The target is a bacterial rubrerythrin diiron-binding domain-containing protein.

Target sequence: MSHQRNEPLDWNTMSIEDVLLLAIEDEEQARDYYRHAAGLTGNAHTRATLLRLSEMEQGHADQLRAELQELQMQKELETGIAD

Starting nanobody, numbered sequentially along the chain: QVQLVESGGGLVQPGGSLRLSCAASGSISGLSYMGWYRQAPGKQRELVAHISRFGRTNYADSVKGRFTISRDNAKNTVYLQMNSLKPEDTAVYYCNEGSGADYTFGEPRPSEYDSWGQGTQVTVSS

Here is the predicted structure of the unmutated complex.
Amino acid sequence: MSHQRNEPLDWNTMSIEDVLLLAIEDEEQARDYYRHAAGLTGNAHTRATLLRLSEMEQGHADQLRAELQELQMQKELETGIAD
Amino acid sequence: QVQLVESGGGLVQPGGSLRLSCAASGSISGLSYMGWYRQAPGKQRELVAHISRFGRTNYADSVKGRFTISRDNAKNTVYLQMNSLKPEDTAVYYCNEGSGADYTFGEPRPSEYDSWGQGTQVTVSS
């Protein structure tokens, strides 16, 4: 039930991949948060708005996953060339 | 393929403490949650606690304040410190690794793609 982190993030040690992974985590948590809240309201306008927000966050997560995939693919090509 | 090895289970008196460990090896997703589920005889497997790679935690209400999950990313190991143990905590505890992406309040839903340890018995004798 708690969404708190045990320790603060250490930004000094985070790679760009770590930043993308963290961003995806936060977007998907927000998506689920809005989806859950939409299931609890009896107000149709409020529910529609929450579902729209949930879909927006899903779209952000999808974009970030695609960016991560491109980054990982670029790194694999560079590693294969170096070998 | 992630392989999970649990340790630290055992027999303990009520009010006692145990620390479970789960070491992960193999290809670990960067988006993975790791944690613990438990199953008592005749009951459904239930979430105890899980933690993301970035330290986001979730606990079952029944264990909040008594159990603490932590993660050592350098060792790919997750720990569950269990204090103030009660007979109701008696169960097989399974280490789990999965996405946790379809998060709901209180209970992330495991998927068929999750990895599981073989379980470690915790017995709190009355």

All structures and binding effects described here are computed predictions, not measurements.

## Variant 1: S52N

Consider S52N, which is predicted to hurt binding. In the starting design, the first baseline, S52 in CDR2 hydrogen-bonds to target E25. With asparagine there, the nanobody cannot be placed reliably on the target. The longer side chain may not fit where the small hydroxyl does, and serine stays.

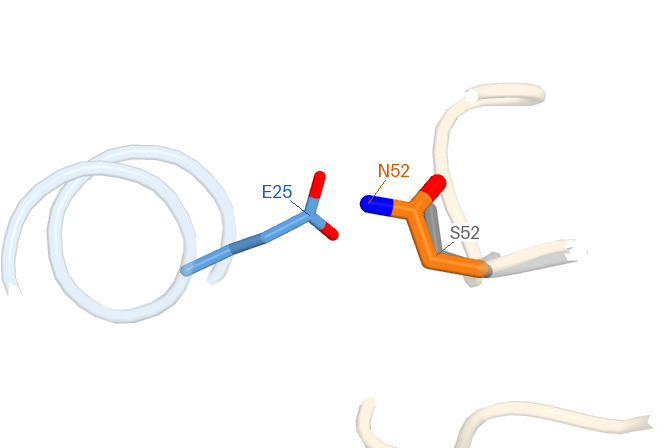
S52N beside target E25, laid onto the baseline pose, with the old side chain gray, the new one orange and target residues blue. These views use one predicted model apiece and draw its polar contacts as dashes; some don't hold up in repeat predictions, and the text doesn't count them.

## Variant 2: L31I, S99E, G106R

Per the model, L31I, S99E and G106R together probably leave recognition of the target intact. CDR1 position 31 loses its hydrophobic contact with target L21 and I24, while CDR3 positions 99 and 106 make no lasting contact before or after. New packing by binder A101 and Y103 may compensate. The baseline is unchanged.

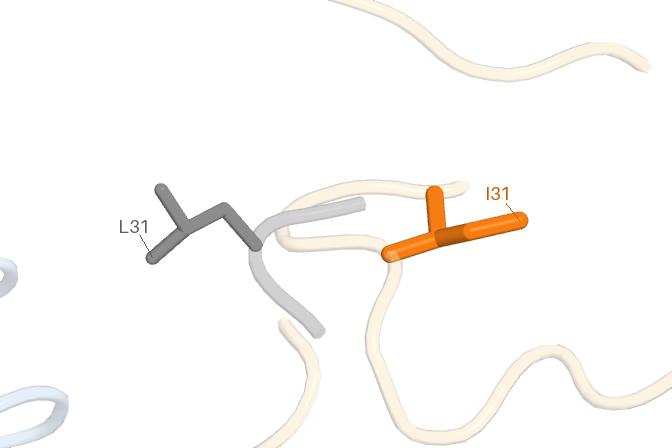
L31I, with the old binder laid onto the new pose and no target residue near enough to draw.

## Variant 3: L31E, F54I, R56H, N58W

The binder bearing L31E, F54I, R56H and N58W is predicted to stick worse than the baseline, and its placement is uncertain. In the baseline's CDR2, F54 lies against target L9, M14, D18, L21 and L22, R56 forms salt bridges with target E25 and D26, and N58 bonds to the backbone of target M1. Shrinking F54 or putting charge at hydrophobic L31 could be costly, but no edit is isolated. None is kept.

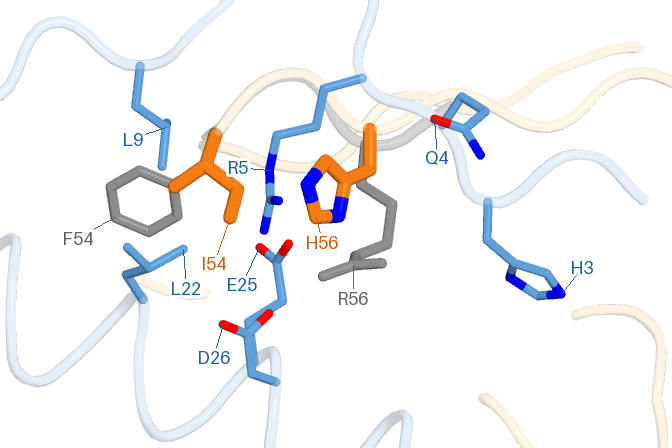
R56H and F54I, laid onto the baseline pose, with target residues including L9, L22, E25 and D26.

## Variant 4: G30S, L31I, A101F, F105L

Where G30S, L31I, A101F and F105L are made, predicted affinity slips, and no dependable complex emerges. Binder G30 and A101 only graze the target in the baseline, whereas F105 rests against target H3, Y33 and H36. Since variant 2 tolerated L31I, suspicion falls on the others, perhaps the loss of the ring at 105. The set is dropped.

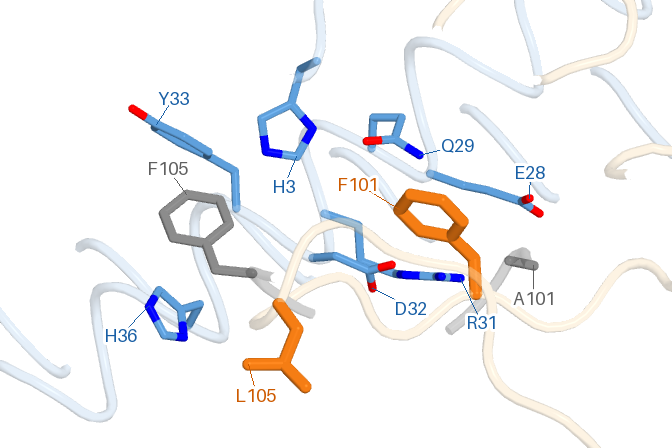
F105L and A101F, laid onto the baseline pose, with target residues including H3, D32, Y33 and H36.

## Variant 5: G55N, Y59N, Y103Q

Take G55N, Y59N and Y103Q, which together are expected to hurt binding. Binder G55 and Y103 use their backbones to bond with target N6 and D32, respectively, while Y59 only brushes target M1. The variant has no well-defined pose and is discarded. Replacing glycine may disturb the backbone shape that pairs with the target.

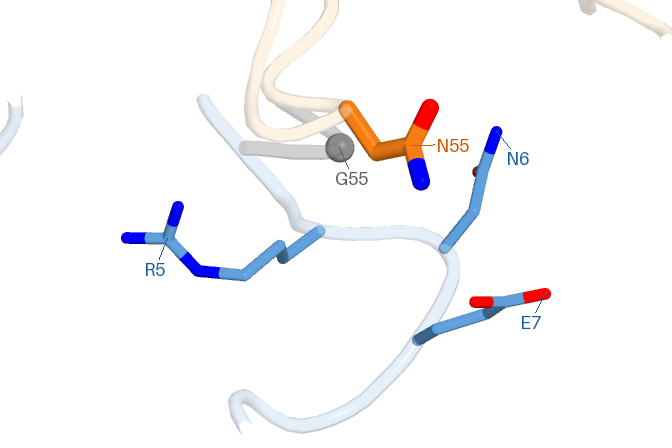
G55N with target R5, N6 and E7.

## Variant 6: R56Y

According to the model, R56Y probably leaves recognition intact. Arginine forms salt bridges with target E25 and D26 but sits near the like charge of target R5. Tyrosine avoids that repulsion, keeps the packing and hydrogen-bonds to D26. The backbones of binder R53 and F54 gain bonds to E25, while binder T57 loses its bonds to target Q4. These changes appear to cancel, and the baseline stands.

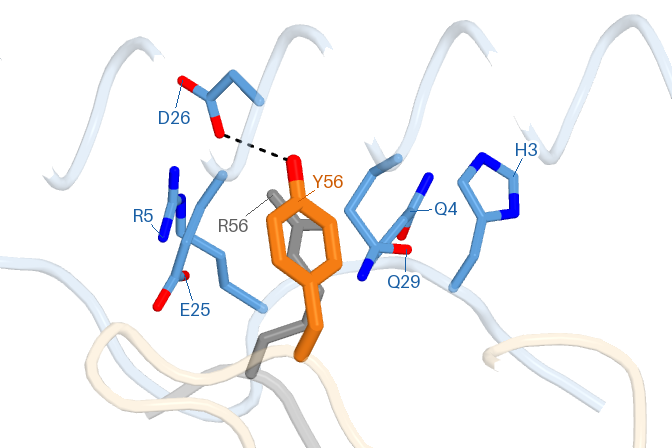
R56Y with target H3, Q4, R5, E25, D26 and Q29.

## Variant 7: R56Y, A101R, G106Y, Y113D

The binder bearing R56Y, A101R, G106Y and Y113D is predicted to stick better than the baseline. Y56 behaves much as before. In CDR3, R101 turns a marginal contact into a salt bridge with target D62 and a backbone bond to target R31, despite nearing the positive target R65. Y106 lays a ring against target D32, Y33 and H36, where glycine offered nothing. Position 113 stays off the interface.

Because R56Y alone was neutral, the new CDR3 contacts are the likeliest source of the gain. All four edits enter the baseline.

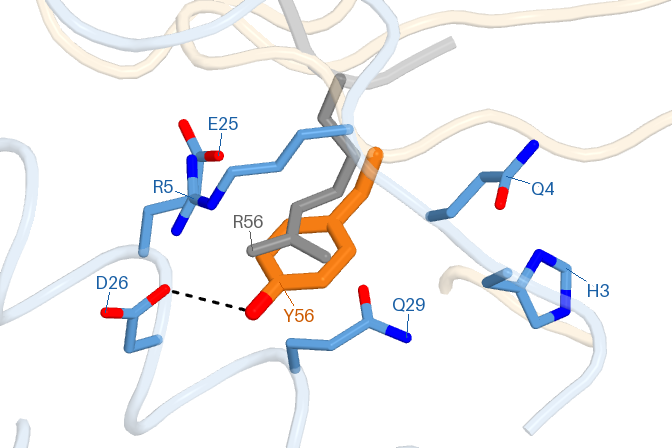
R56Y with target residues including R5, E25, D26 and Q29.

## Variant 8: G30S, L31I, Y56R, R101F

With G30S, L31I, Y56R and R101F, predicted affinity falls sharply, and the binding mode becomes uncertain. Phenylalanine cannot replace the salt bridge from binder R101 to target D62. The edits also alter the packing of binder L31 and remove the ring at 56, so the blame cannot be assigned. None carries forward.

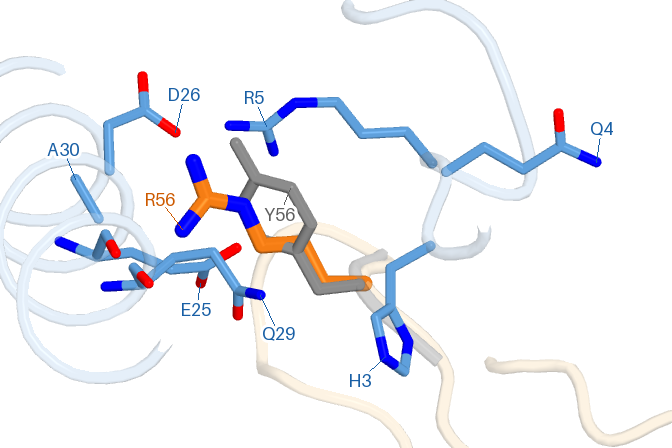
Y56R, laid onto the baseline pose, with target residues including R5, E25 and D26.

## Variant 9: Y106R

Now consider Y106R, which is predicted to hurt binding severely. It removes the ring lying against target D32, Y33 and H36, and no trustworthy pose remains. Arginine was tolerated in variant 2, where it replaced an idle glycine, so the interface has probably come to depend on the aromatic contact. Tyrosine stays.

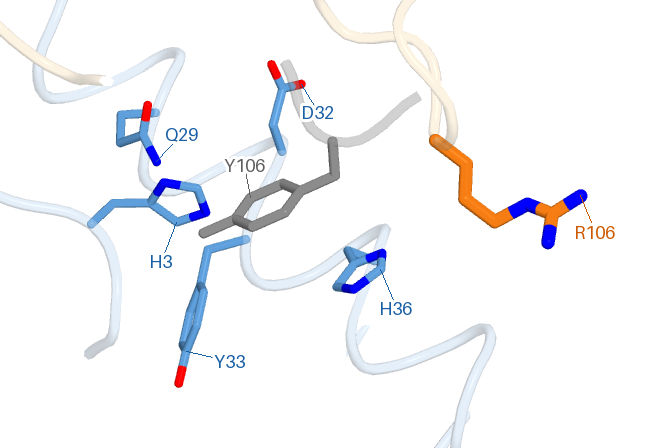
Y106R, laid onto the baseline pose, with target H3, Q29, D32, Y33 and H36.

## Variant 10: G100S, T104N, F105W

Per the model, G100S, T104N and F105W probably enhance recognition. Where glycine hardly reached target E28 and R65, S100 hydrogen-bonds to both, as suits a hydroxyl that can donate and accept. N104 remains peripheral. W105 keeps the packing against target Q29 and the backbone bond to target D32, and binder Y106 gains a bond to target H3. Serine offers the clearest explanation, though it is not tested alone. This variant becomes the baseline.

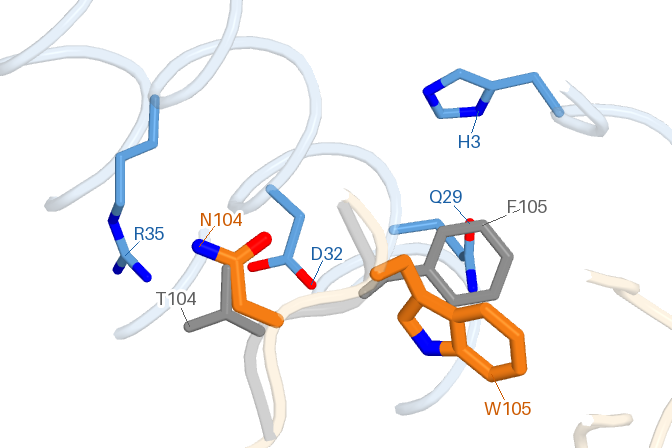
F105W and T104N with target H3, Q29, D32 and R35.

## Variant 11: G30N, Y56F, S100N

The binder bearing G30N, Y56F and S100N is expected to stick less well than the baseline. Lacking a hydroxyl, F56 loses the bond to target D26, along with packing against target H3 and Q4. N100 makes neither of serine's bonds to target E28 and R65, and N30 adds only glancing contacts. Both hydroxyls plausibly matter, and the baseline is retained.

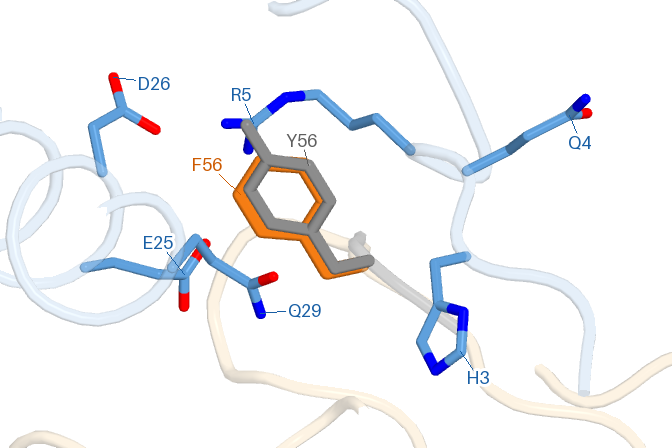
Y56F with target H3, Q4, R5, E25, D26 and Q29.

## Variant 12: L31W, S52Y, R53F, T57H

Where L31W, S52Y, R53F and T57H are made, computed affinity drops steeply, and the model settles on no pose. Binder S52 loses the small hydroxyl that bonds to target E25, and R53 loses the charge that pairs with target D18. Rings also replace the side chains touching target L21, I24 and N6. Crowding is a reasonable guess, and all four edits are dropped.

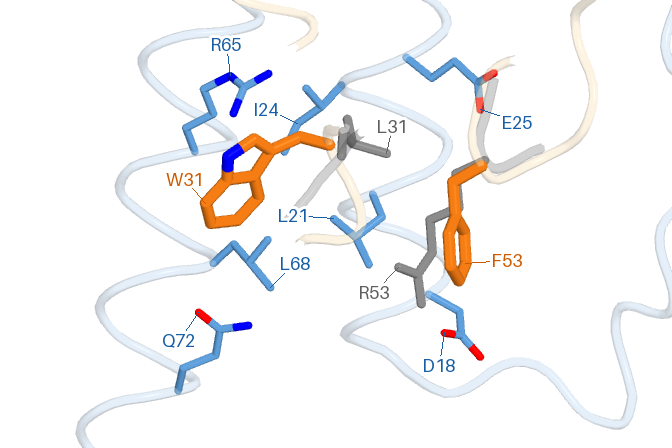
L31W and R53F with target residues including D18, L21, I24 and E25.

## Variant 13: Y56R, R101S, N104T, Y106G

Take Y56R, R101S, N104T and Y106G, which together are predicted to hurt binding. R56 regains its salt bridges with target E25 and D26, but also its proximity to target R5. S101 loses the salt bridge to target D62, G106 gives up the packing against target D32, Y33 and H36, and T104 makes no lasting contact. The result supports the reading of variant 7, and the baseline holds.

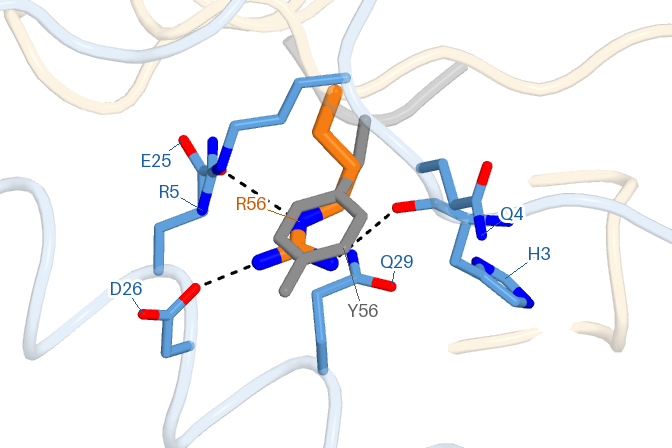
Y56R with target H3, Q4, R5, E25, D26 and Q29.

## Variant 14: S52D, R53W, Y56H, N104F

By the model's estimate, S52D, R53W, Y56H and N104F probably impair recognition greatly, leaving the complex undefined. D52 would put a negative charge beside target E25, W53 cannot form a salt bridge with target D18, and H56 may be too short to reach target D26. Position 104 had little contact to lose. The causes cannot be separated, and nothing is kept.

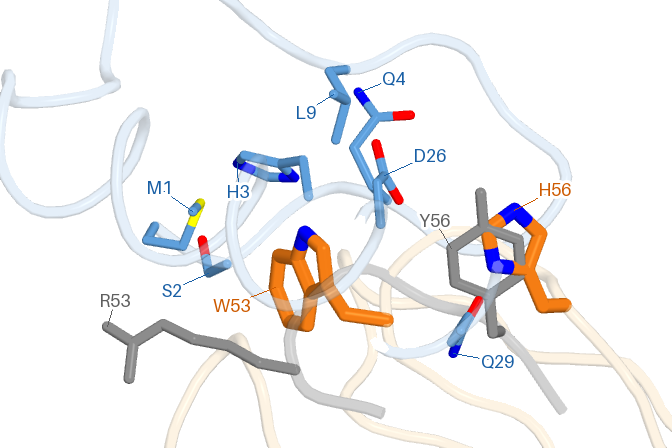
Y56H and R53W with target residues including H3, Q4, D26 and Q29.

## Variant 15: G98A

The binder bearing G98A is predicted to stick better than the baseline. Neither residue at this CDR3 position makes lasting contact with the target. Elsewhere, binder Y33 gains a bond to target Q29, while the links from binder R53 to target D18 and from binder I69 to target N6 disappear. These contacts do not explain the gain, though alanine may stiffen the loop. G98A joins the baseline.

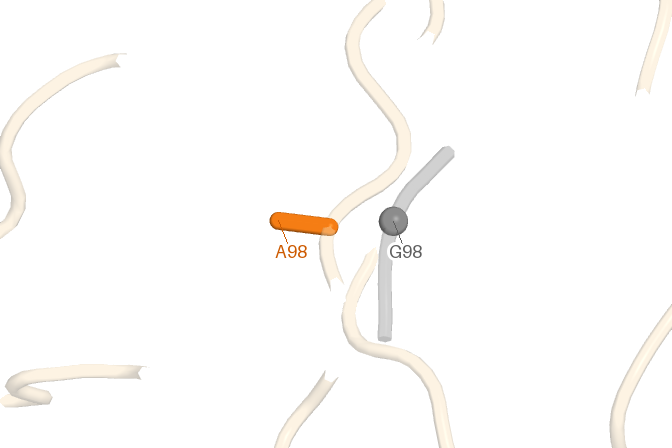
G98A, with no target residue near enough to draw.

## Variant 16: G30S, S100G, Y106E

Where G30S, S100G and Y106E are made, predicted affinity plunges. S30 gains packing against target L21, but G100 loses the bonds to target E28, R31 and R65. E106 still touches target D32, Y33 and H36, yet loses target M1 and H3 and brings a negative charge near D32. The losses at 100 and 106 probably dominate, and the edits are discarded.

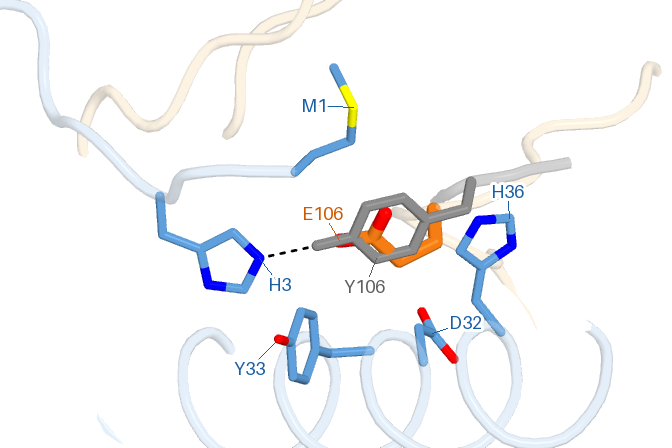
Y106E with target M1, H3, D32, Y33 and H36.

## What the target favors

The best design is variant 15, carrying R56Y, G98A, G100S, A101R, T104N, F105W, G106Y and Y113D. It is predicted to bind far better than the starting nanobody, with a confidently modelled interface.

Final sequence: QVQLVESGGGLVQPGGSLRLSCAASGSISGLSYMGWYRQAPGKQRELVAHISRFGYTNYADSVKGRFTISRDNAKNTVYLQMNSLKPEDTAVYYCNEASSRDYNWYEPRPSEDDSWGQGTQVTVSS

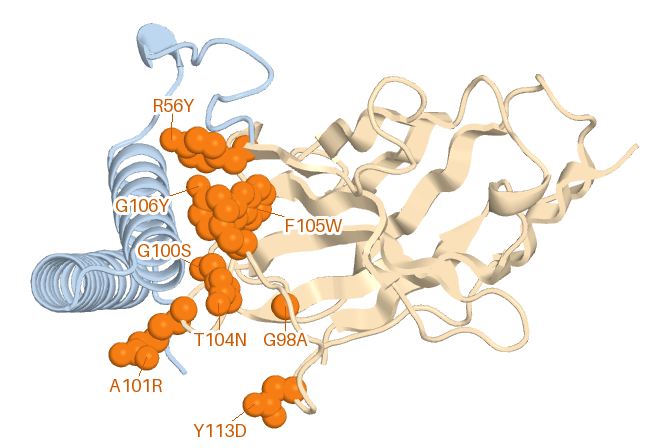
The whole final complex, with the target pale blue, the binder pale orange and the side chains that differ from the start as orange spheres.

In CDR1 and CDR2, the predictions favor hydrophobic L31 and F54 on the target patch around L21, a small hydroxyl at 52 for target E25, and glycine at 55 for backbone pairing with target N6. Tyrosine at 56 packs and bonds to target D26, although on its own it only matches arginine.

In CDR3, they favor alanine at 98, serine at 100 between target E28 and R65, arginine at 101 for target D62, and aromatic rings at 105 and 106. The tyrosine at 106, covering target H3, D32, Y33 and H36, has especially direct support. The edits at 104 and 113 have no demonstrated role.

The predictions disfavor enlarging S52 and exchanging Y106 for a charged residue. With less certainty, since these edits came in groups, they also disfavor crowding CDR2 with new rings, removing the hydroxyls at 56 and 100, and giving up the positive charge at 101.